Q: What is the target?

A: It is the endoribonuclease YbeY from Chloroflexota, possibly just one domain of the protein.

Q: Where does the binder, a nanobody, sit in this pair?

Target: MSTDYDLNVQVLIDTDGPLPVDRLEQAVAWVLRAHDVMQGTGVSVVITDDDEIQQMNRQYRGVDAPTDVLSFPDEPLPGEAEPYLGDLILSLPYIRRQAEAEDHTLSDELALAVIHGTLHLLGYDHDTPAHQDLMWARQEEALRALDIQIVVPRFEFSDSDEEE

Starting nanobody: DVQLQESGGGSVQAGGSLTLSCTASGLTGSRYDMGWYRQAPGKERELIATIIGGRSTYYKDSVQGRFIITRDNTGDNTKSTVTLQMNRLKPEDTAVYYCNTYEFRTGRDTWGQGTRVTVSS

A model of the two together, with the target as the first chain:
Amino acid sequence: MSTDYDLNVQVLIDTDGPLPVDRLEQAVAWVLRAHDVMQGTGVSVVITDDDEIQQMNRQYRGVDAPTDVLSFPDEPLPGEAEPYLGDLILSLPYIRRQAEAEDHTLSDELALAVIHGTLHLLGYDHDTPAHQDLMWARQEEALRALDIQIVVPRFEFSDSDEEE
Amino acid sequence: DVQLQESGGGSVQAGGSLTLSCTASGLTGSRYDMGWYRQAPGKERELIATIIGGRSTYYKDSVQGRFIITRDNTGDNTKSTVTLQMNRLKPEDTAVYYCNTYEFRTGRDTWGQGTRVTVSS
Repeated sequence: MSTDYDLNVQVLIDTDGPLPVDRLEQAVAWVLRAHDVMQGTGVSVVITDDDEIQQMNRQYRGVDAPTDVLSFPDEPLPGEAEPYLGDLILSLPYIRRQAEAEDHTLSDELALAVIHGTLHLLGYDHDTPAHQDLMWARQEEALRALDIQIVVPRFEFSDSDEEE
Repeated sequence: DVQLQESGGGSVQAGGSLTLSCTASGLTGSRYDMGWYRQAPGKERELIATIIGGRSTYYKDSVQGRFIITRDNTGDNTKSTVTLQMNRLKPEDTAVYYCNTYEFRTGRDTWGQGTRVTVSS
């Protein structure tokens, strides 16, 4: 079911067994299809560790901490088709700890991470209450479509009417 | 720049129906998530329904089965109309309804001026 898009999953670390690569590709593809993304559009998913993702987080986001997923959108040239959407970088150890802490499966948490990351590649953000509502809505539809029972808490915004 | 023109709204008895319309113009060749938020008195604005293209829809649980969002599927990507059919309205649906467009990749959104819906018991 991943024939509509050019999806590439690279695992850069040793794992304790096979990862659900087909499911991750299905999750990315579902989000892209729901957004009418042109067939053949590419996404790369890179699975690495806390140290690597922390270095990237510090370098590109100014945050010196590991995280579960980073999204790096590709910027197409003016007038060019969008043949490549961007890269998702995941920390397997981070996501495994998160799954254990929440009593979720690793497979479900990995799928959530790529869903969340793909929405970021599409320009969604959770920087305001309205943006979070929209992003979480599309995230929830994707989780439901993949039969994932995780409920992701919404951020509470202090005086959420600020800056807008 | 995207511009939104909203219409519809008004007052209705519980159990009645209303239709809201939102026409967006100045759309680019980009893709958009379009729909409605609502804000009841004393509450935060909340998303109620959106649509991408003509078929990829979202509904808040409290309106699912009662509200129907549709979008015209013209070949002209610079203009689009989204319609919200609101059926079996309840007093708790009373709010100001805001049309919104959200441009993919850029994250830019545009908001309508708001349309008042009042549902009396």

A: It covers a largely helical patch including the target's His35, Ala130, His131, Leu134 and Arg138, plus loop residues such as Asp74, Gly123 and Tyr124. Numbering runs sequentially along each chain, not by an antibody scheme. All structures and outcomes here come from computation rather than experiment.

Q: What does the replacement R31K in CDR1 do?

A: The binder's Arg31 hydrogen-bonds to the backbone of target His35 and rests against Asp36 and Val37. With lysine, computed binding goes up, and this becomes the working design. Lys31 keeps the positive charge but only grazes His35 and Asp36, so the contacts do not explain the gain.

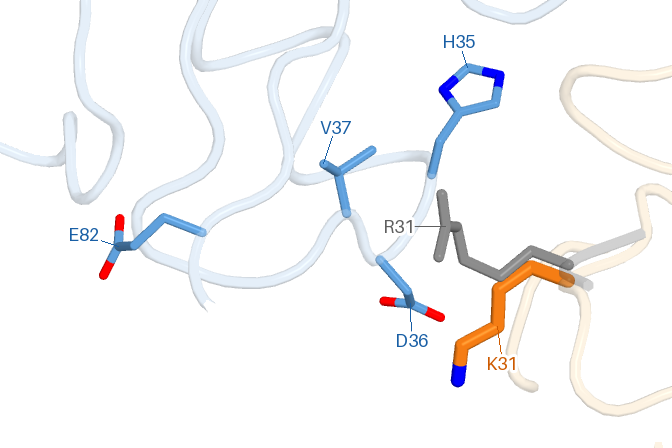
R31K near target His35, Asp36 and Val37, with the old side chain gray, the new one orange and target residues blue. Only one of the repeated predictions is pictured each time, with dashes for its possible hydrogen bonds; some don't hold up in repeat predictions, and the text doesn't count them.

Q: What about adding S56E in CDR2 and G107L in CDR3?

A: Ser56 hydrogen-bonds to target Arg138 through both backbone and side chain, while Gly107 brushes target Gly123 and His131. The pair is predicted to be very harmful. No reliable binding arrangement emerges, and either larger side chain could be responsible.

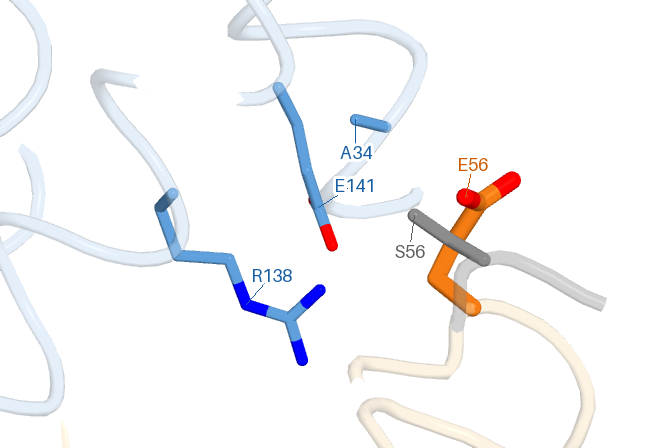
S56E with target Ala34, Arg138 and Glu141.

Q: And S56L alone?

A: This again replaces the serine bonded to target Arg138. Computed binding goes down sharply. Leu56 lies against target Ala34 without those bonds, and a new salt bridge from binder Arg105 to target Glu82 does not compensate. The position probably suits a small polar residue.

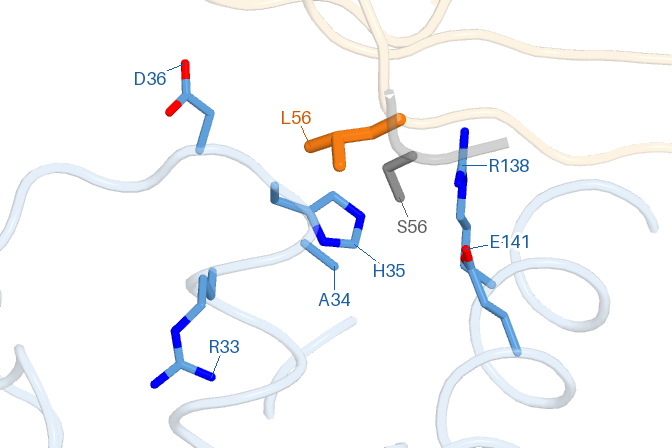
S56L with target Ala34, His35 and Arg138.

Q: How does D33A in CDR1 fare?

A: The binder's Asp33 forms a salt bridge with target Arg138, hydrogen-bonds to Tyr124 and touches Leu134. Alanine is predicted to be very harmful, leaving the complex without a dependable placement. A methyl group can make neither polar interaction, which likely explains the loss.

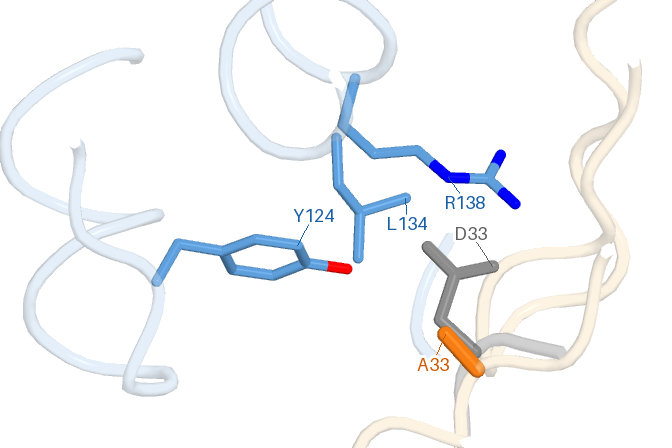
D33A laid onto the earlier pose, with target Tyr124, Leu134 and Arg138.

Q: Suppose D33M comes with Y58W in CDR2?

A: Asp33 links target Tyr124 and Arg138, and Tyr58 rests on target Ala137. Computed binding goes far down, and the nanobody's position becomes uncertain. Losing the aspartate's charge could be enough, though the tryptophan's share is unknown.

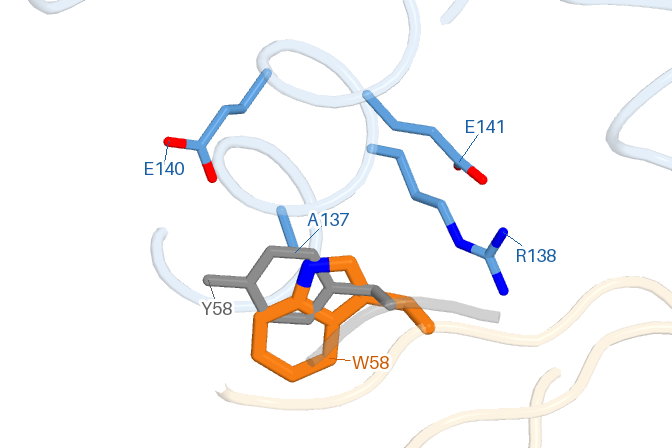
Y58W with target Ala137, Glu140 and Glu141.

Q: What happens with K31I and, in CDR3, R105G?

A: Lys31 only skims target His35 and Asp36. Arg105 hydrogen-bonds to the backbone of target Asp74, lies along Pro76 and Leu85, and pairs backbone to backbone with Leu122. This design is predicted to be very harmful to binding, with no trustworthy pose. Glycine removes a long side chain and may loosen the loop, but the isoleucine could also contribute.

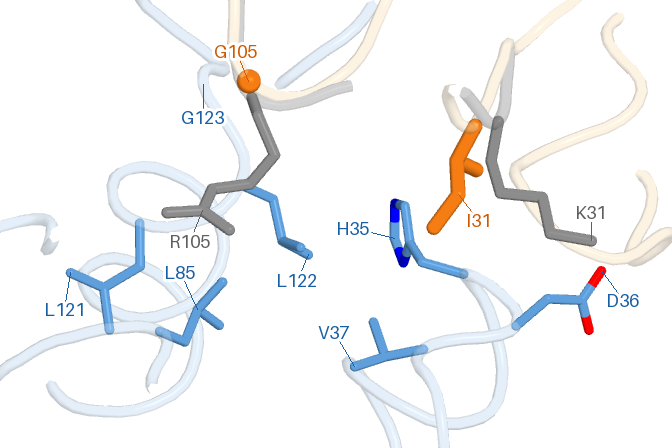
R105G and K31I laid onto the earlier pose, with target His35, Asp36, Leu85 and Leu122.

Q: And D33S together with S56H?

A: Both original residues bond to target Arg138, and Asp33 also reaches Tyr124. Computed binding goes down steeply, and no convincing complex forms. Disturbing the arginine's partners on both loops is a plausible cause.

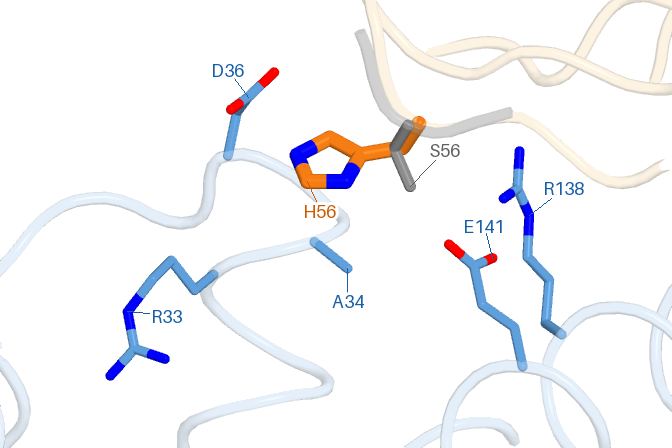
S56H with target Ala34, Arg138 and Glu141.

Q: What does F104M in CDR3 change?

A: Phe104 leans on target His35. Methionine is predicted to be harmless, though no real gain, so the working design stays. Met104 settles against target Tyr124 instead, suggesting that a flexible hydrophobic chain can stand in for the ring.

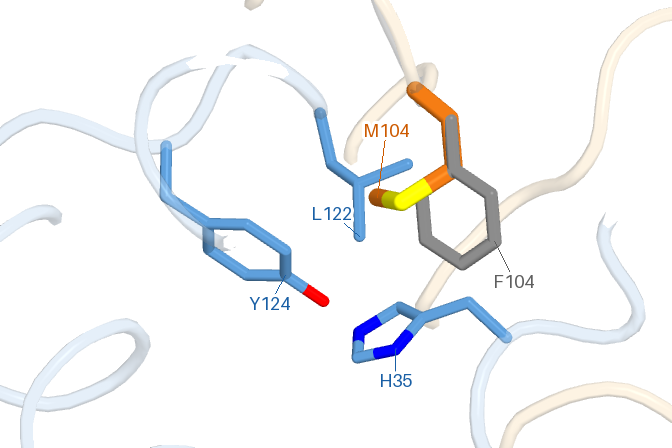
F104M with target His35, Leu122 and Tyr124.

Q: How about D33S with R55V in CDR2?

A: Asp33 holds target Tyr124 and Arg138, whereas Arg55 has no consistent partner. The combination is predicted to be very harmful, and the docking is unreliable. The missing salt bridge is the likelier cause, although this design cannot separate the replacements.

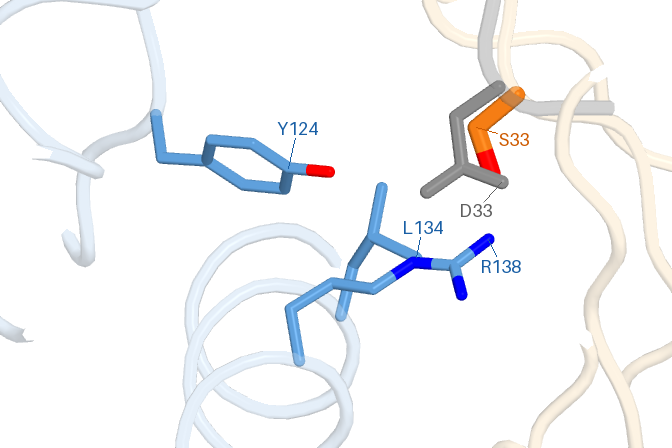
D33S with target Tyr124, Leu134 and Arg138.

Q: What of T50A and T57E, both in CDR2?

A: Thr50 touches target Leu134 and hydrogen-bonds to Arg138, while Thr57 sits at the fringe of Arg138 and Glu141. Computed binding goes up, and both replacements join Lys31 in the working design. Ala50 and Glu57 contact the target only lightly, but the backbone of framework Leu47 gains a hydrogen bond to target Asp133. A smaller residue 50 may let the surfaces settle, or Glu57 may favor the nearby arginine's charge; neither effect is isolated.

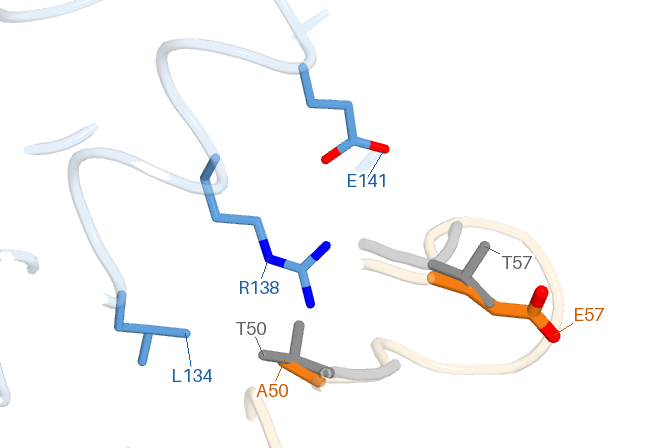
T50A and T57E with target Leu134, Arg138 and Glu141.

Q: On that background, what do D33K and F104Y do?

A: Asp33 still pairs with target Arg138, and Phe104 contacts target His35. Computed binding goes down heavily, with no well-defined pose. Lysine would put a positive charge beside the arginine, a likely penalty that obscures any effect of the tyrosine.

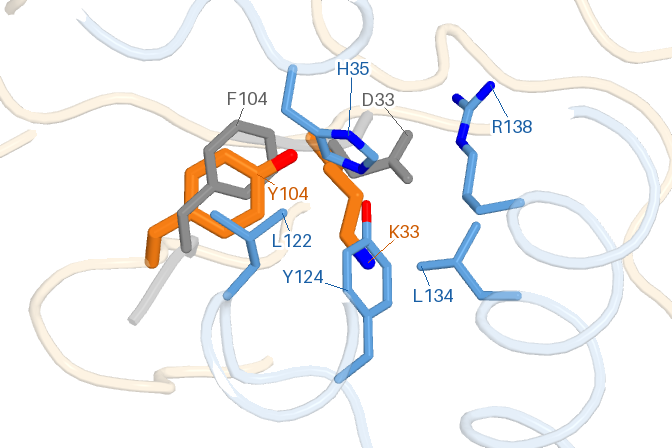
F104Y and D33K laid onto the earlier pose, with target His35, Tyr124 and Arg138.

Q: And A50E with R105W?

A: Ala50 grazes target Leu134 and Arg138, while Arg105 engages target Asp74, Leu85 and Leu122. Together they are predicted to be very harmful, and no credible arrangement is found. Glutamate may crowd a tight spot, or tryptophan may fail to reproduce the arginine's reach and bonding.

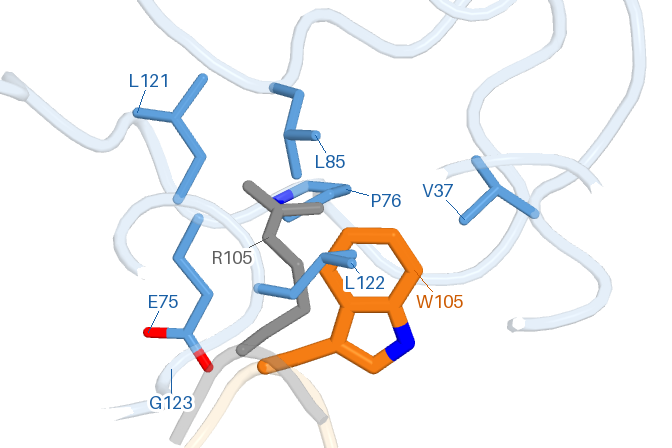
R105W with target Pro76, Leu85 and Leu122.

Q: What follows from S56T and Y58D?

A: Ser56 bonds through its backbone to target Arg138, and Tyr58 covers target Ala137. Computed binding goes down by a wide margin. Thr56 bonds to target Glu141 instead, and Asp58 keeps touching Ala137 while forming a salt bridge with target Arg154, which also lies near the binder's like-charged Lys60. Binder Ile52 loses target His35, and Arg105 loses its bond to Asp74. The new interactions seem to come at the cost of the original fit.

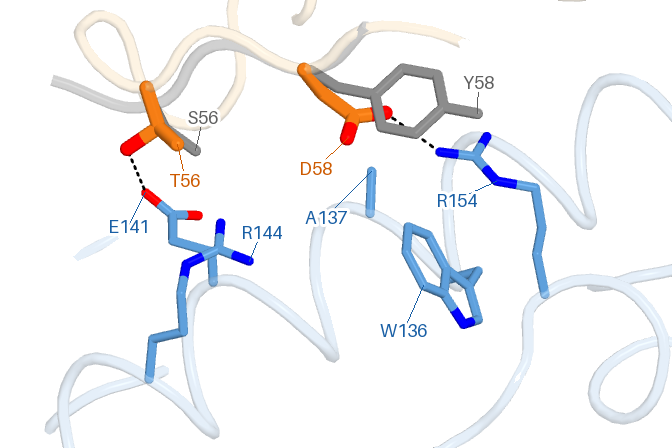
Y58D and S56T, with the old binder laid onto the new pose, beside target Ala137, Glu141 and Arg154.

Q: How does Y58W do alongside G107N?

A: Tyr58 sits on target Ala137, and Gly107 just meets target Gly123. The pair is predicted to be harmful. Trp58 keeps Ala137 and adds a hydrogen bond to target Glu140, while Asn107 bonds to target Asp127 and His131. Binder Lys31 and Phe104 also gain packing, on target Asp36 and Leu122 respectively. However, Leu47 loses its bond to Asp133 and Arg105 lets go of Asp74 and Leu85, which may outweigh those additions.

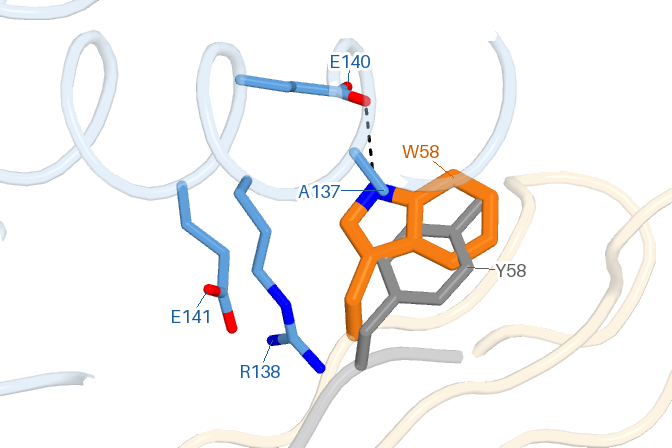
Y58W with target Ala137, Glu140 and Glu141.

Q: What about D33S by itself?

A: Here only the aspartate contacting target Tyr124, Leu134 and Arg138 changes. Computed binding goes down sharply, and the nanobody has no settled position. A short, neutral hydroxyl apparently cannot replace the carboxylate, which could also account for the earlier designs containing D33S.

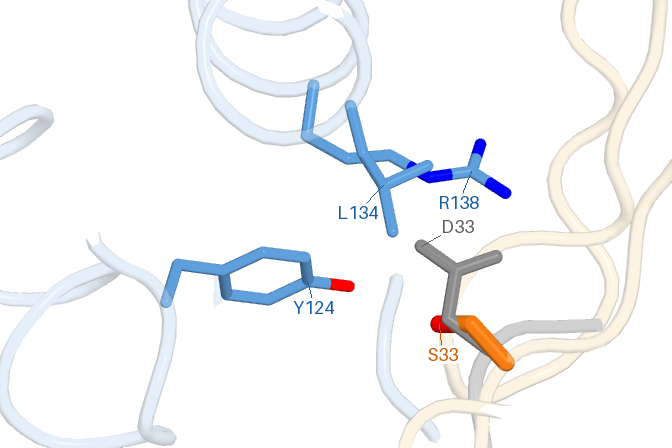
D33S laid onto the earlier pose, with target Tyr124, Leu134 and Arg138.

Q: And Y102G in CDR3?

A: Tyr102 hydrogen-bonds to the backbones of target Gly123 and Asp125 and nestles among Gly123, Tyr124, His131 and Leu134. Glycine is predicted to be very harmful, giving no dependable complex. Removing both ring and hydroxyl probably leaves a hollow in the middle of the interface.

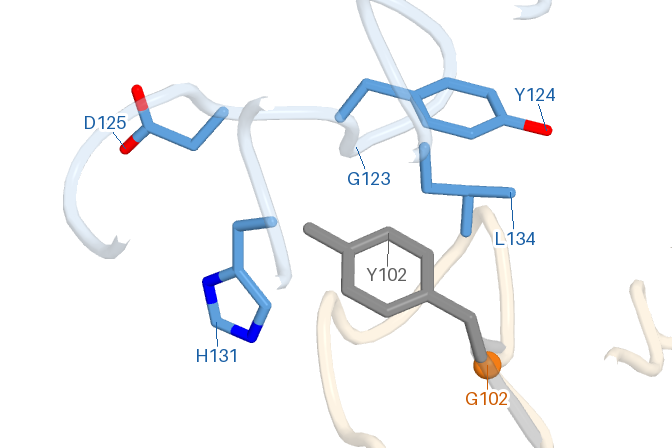
Y102G laid onto the earlier pose, with target Gly123, Tyr124, Asp125, His131 and Leu134.

Q: What do I51E in CDR2 and D109N in CDR3 do?

A: Ile51 hardly contacts target Arg138, and Asp109 hydrogen-bonds to target His131. Computed binding goes far down, and the pose is uncertain. Residue 51 usually faces into a nanobody's core, where a charge could be disruptive, while neutral asparagine might weaken the histidine contact. Either could be the cause.

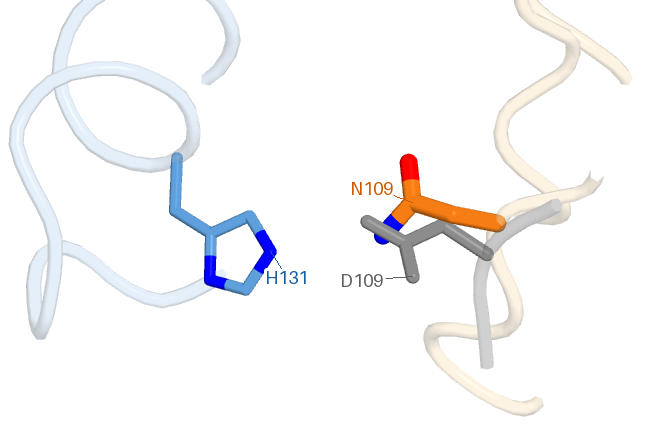
D109N with target His131.

Q: How does D33L turn out?

A: Besides its polar bonds to target Tyr124 and Arg138, Asp33 touches hydrophobic Leu134. Leucine is predicted to be very harmful, with no reliable docking. It resembles aspartate in shape, so filling the space seems insufficient without the negative charge and hydrogen bonding.

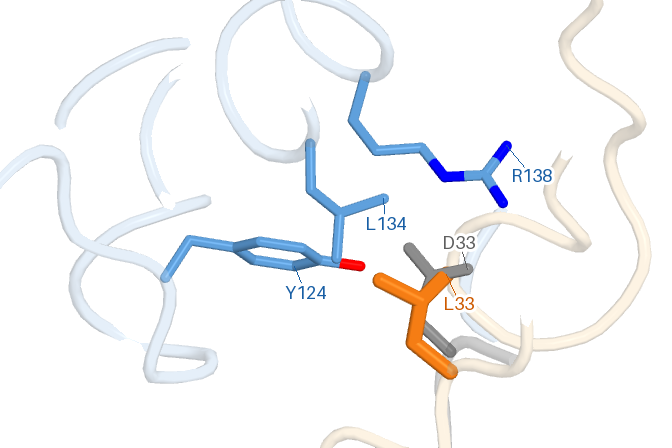
D33L laid onto the earlier pose, with target Tyr124, Leu134 and Arg138.

Q: Which design is best overall?

A: The one carrying R31K, T50A and T57E. Its computed binding is far above that of the start, and its interface is predicted with confidence.

Final nanobody: DVQLQESGGGSVQAGGSLTLSCTASGLTGSKYDMGWYRQAPGKERELIAAIIGGRSEYYKDSVQGRFIITRDNTGDNTKSTVTLQMNRLKPEDTAVYYCNTYEFRTGRDTWGQGTRVTVSS

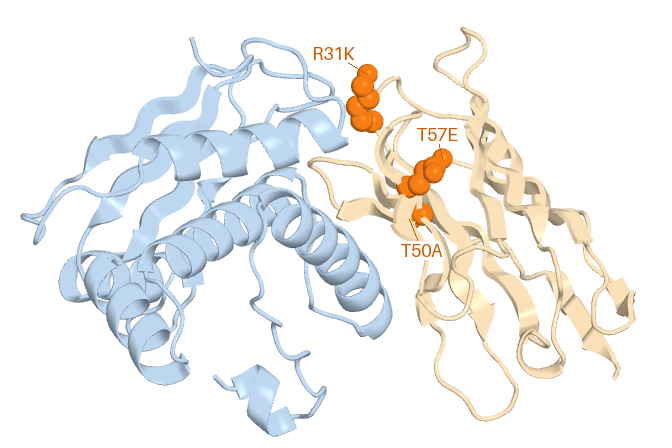
The whole final complex, with the target pale blue, the binder pale orange and side chains that differ from the start as orange spheres.

Q: What does this target want from a binder?

A: The predictions favor aspartate at binder position 33, between target Tyr124 and Arg138; tyrosine at 102, against the Gly123 to Asp125 loop; and a small polar serine at 56, beside Arg138. Single replacements support each of these.

They also favor keeping Arg105 by target Leu85 and Leu122, Tyr58 on Ala137 and Asp109 by His131, though these change only in combinations. Framework Tyr37, Leu47 and Trp111 cover the target helix from Ala130 to Leu134, but their importance is untested.

Position 104 accepts phenylalanine or methionine, and the predicted gains come from lightly contacting residues: Lys31, and Ala50 together with Glu57. The predictions disfavor removing the negative charge at 33, stripping the side chain at 102, placing a bulky hydrophobic residue at 56, and gaining bonds at the edge while losing established contacts.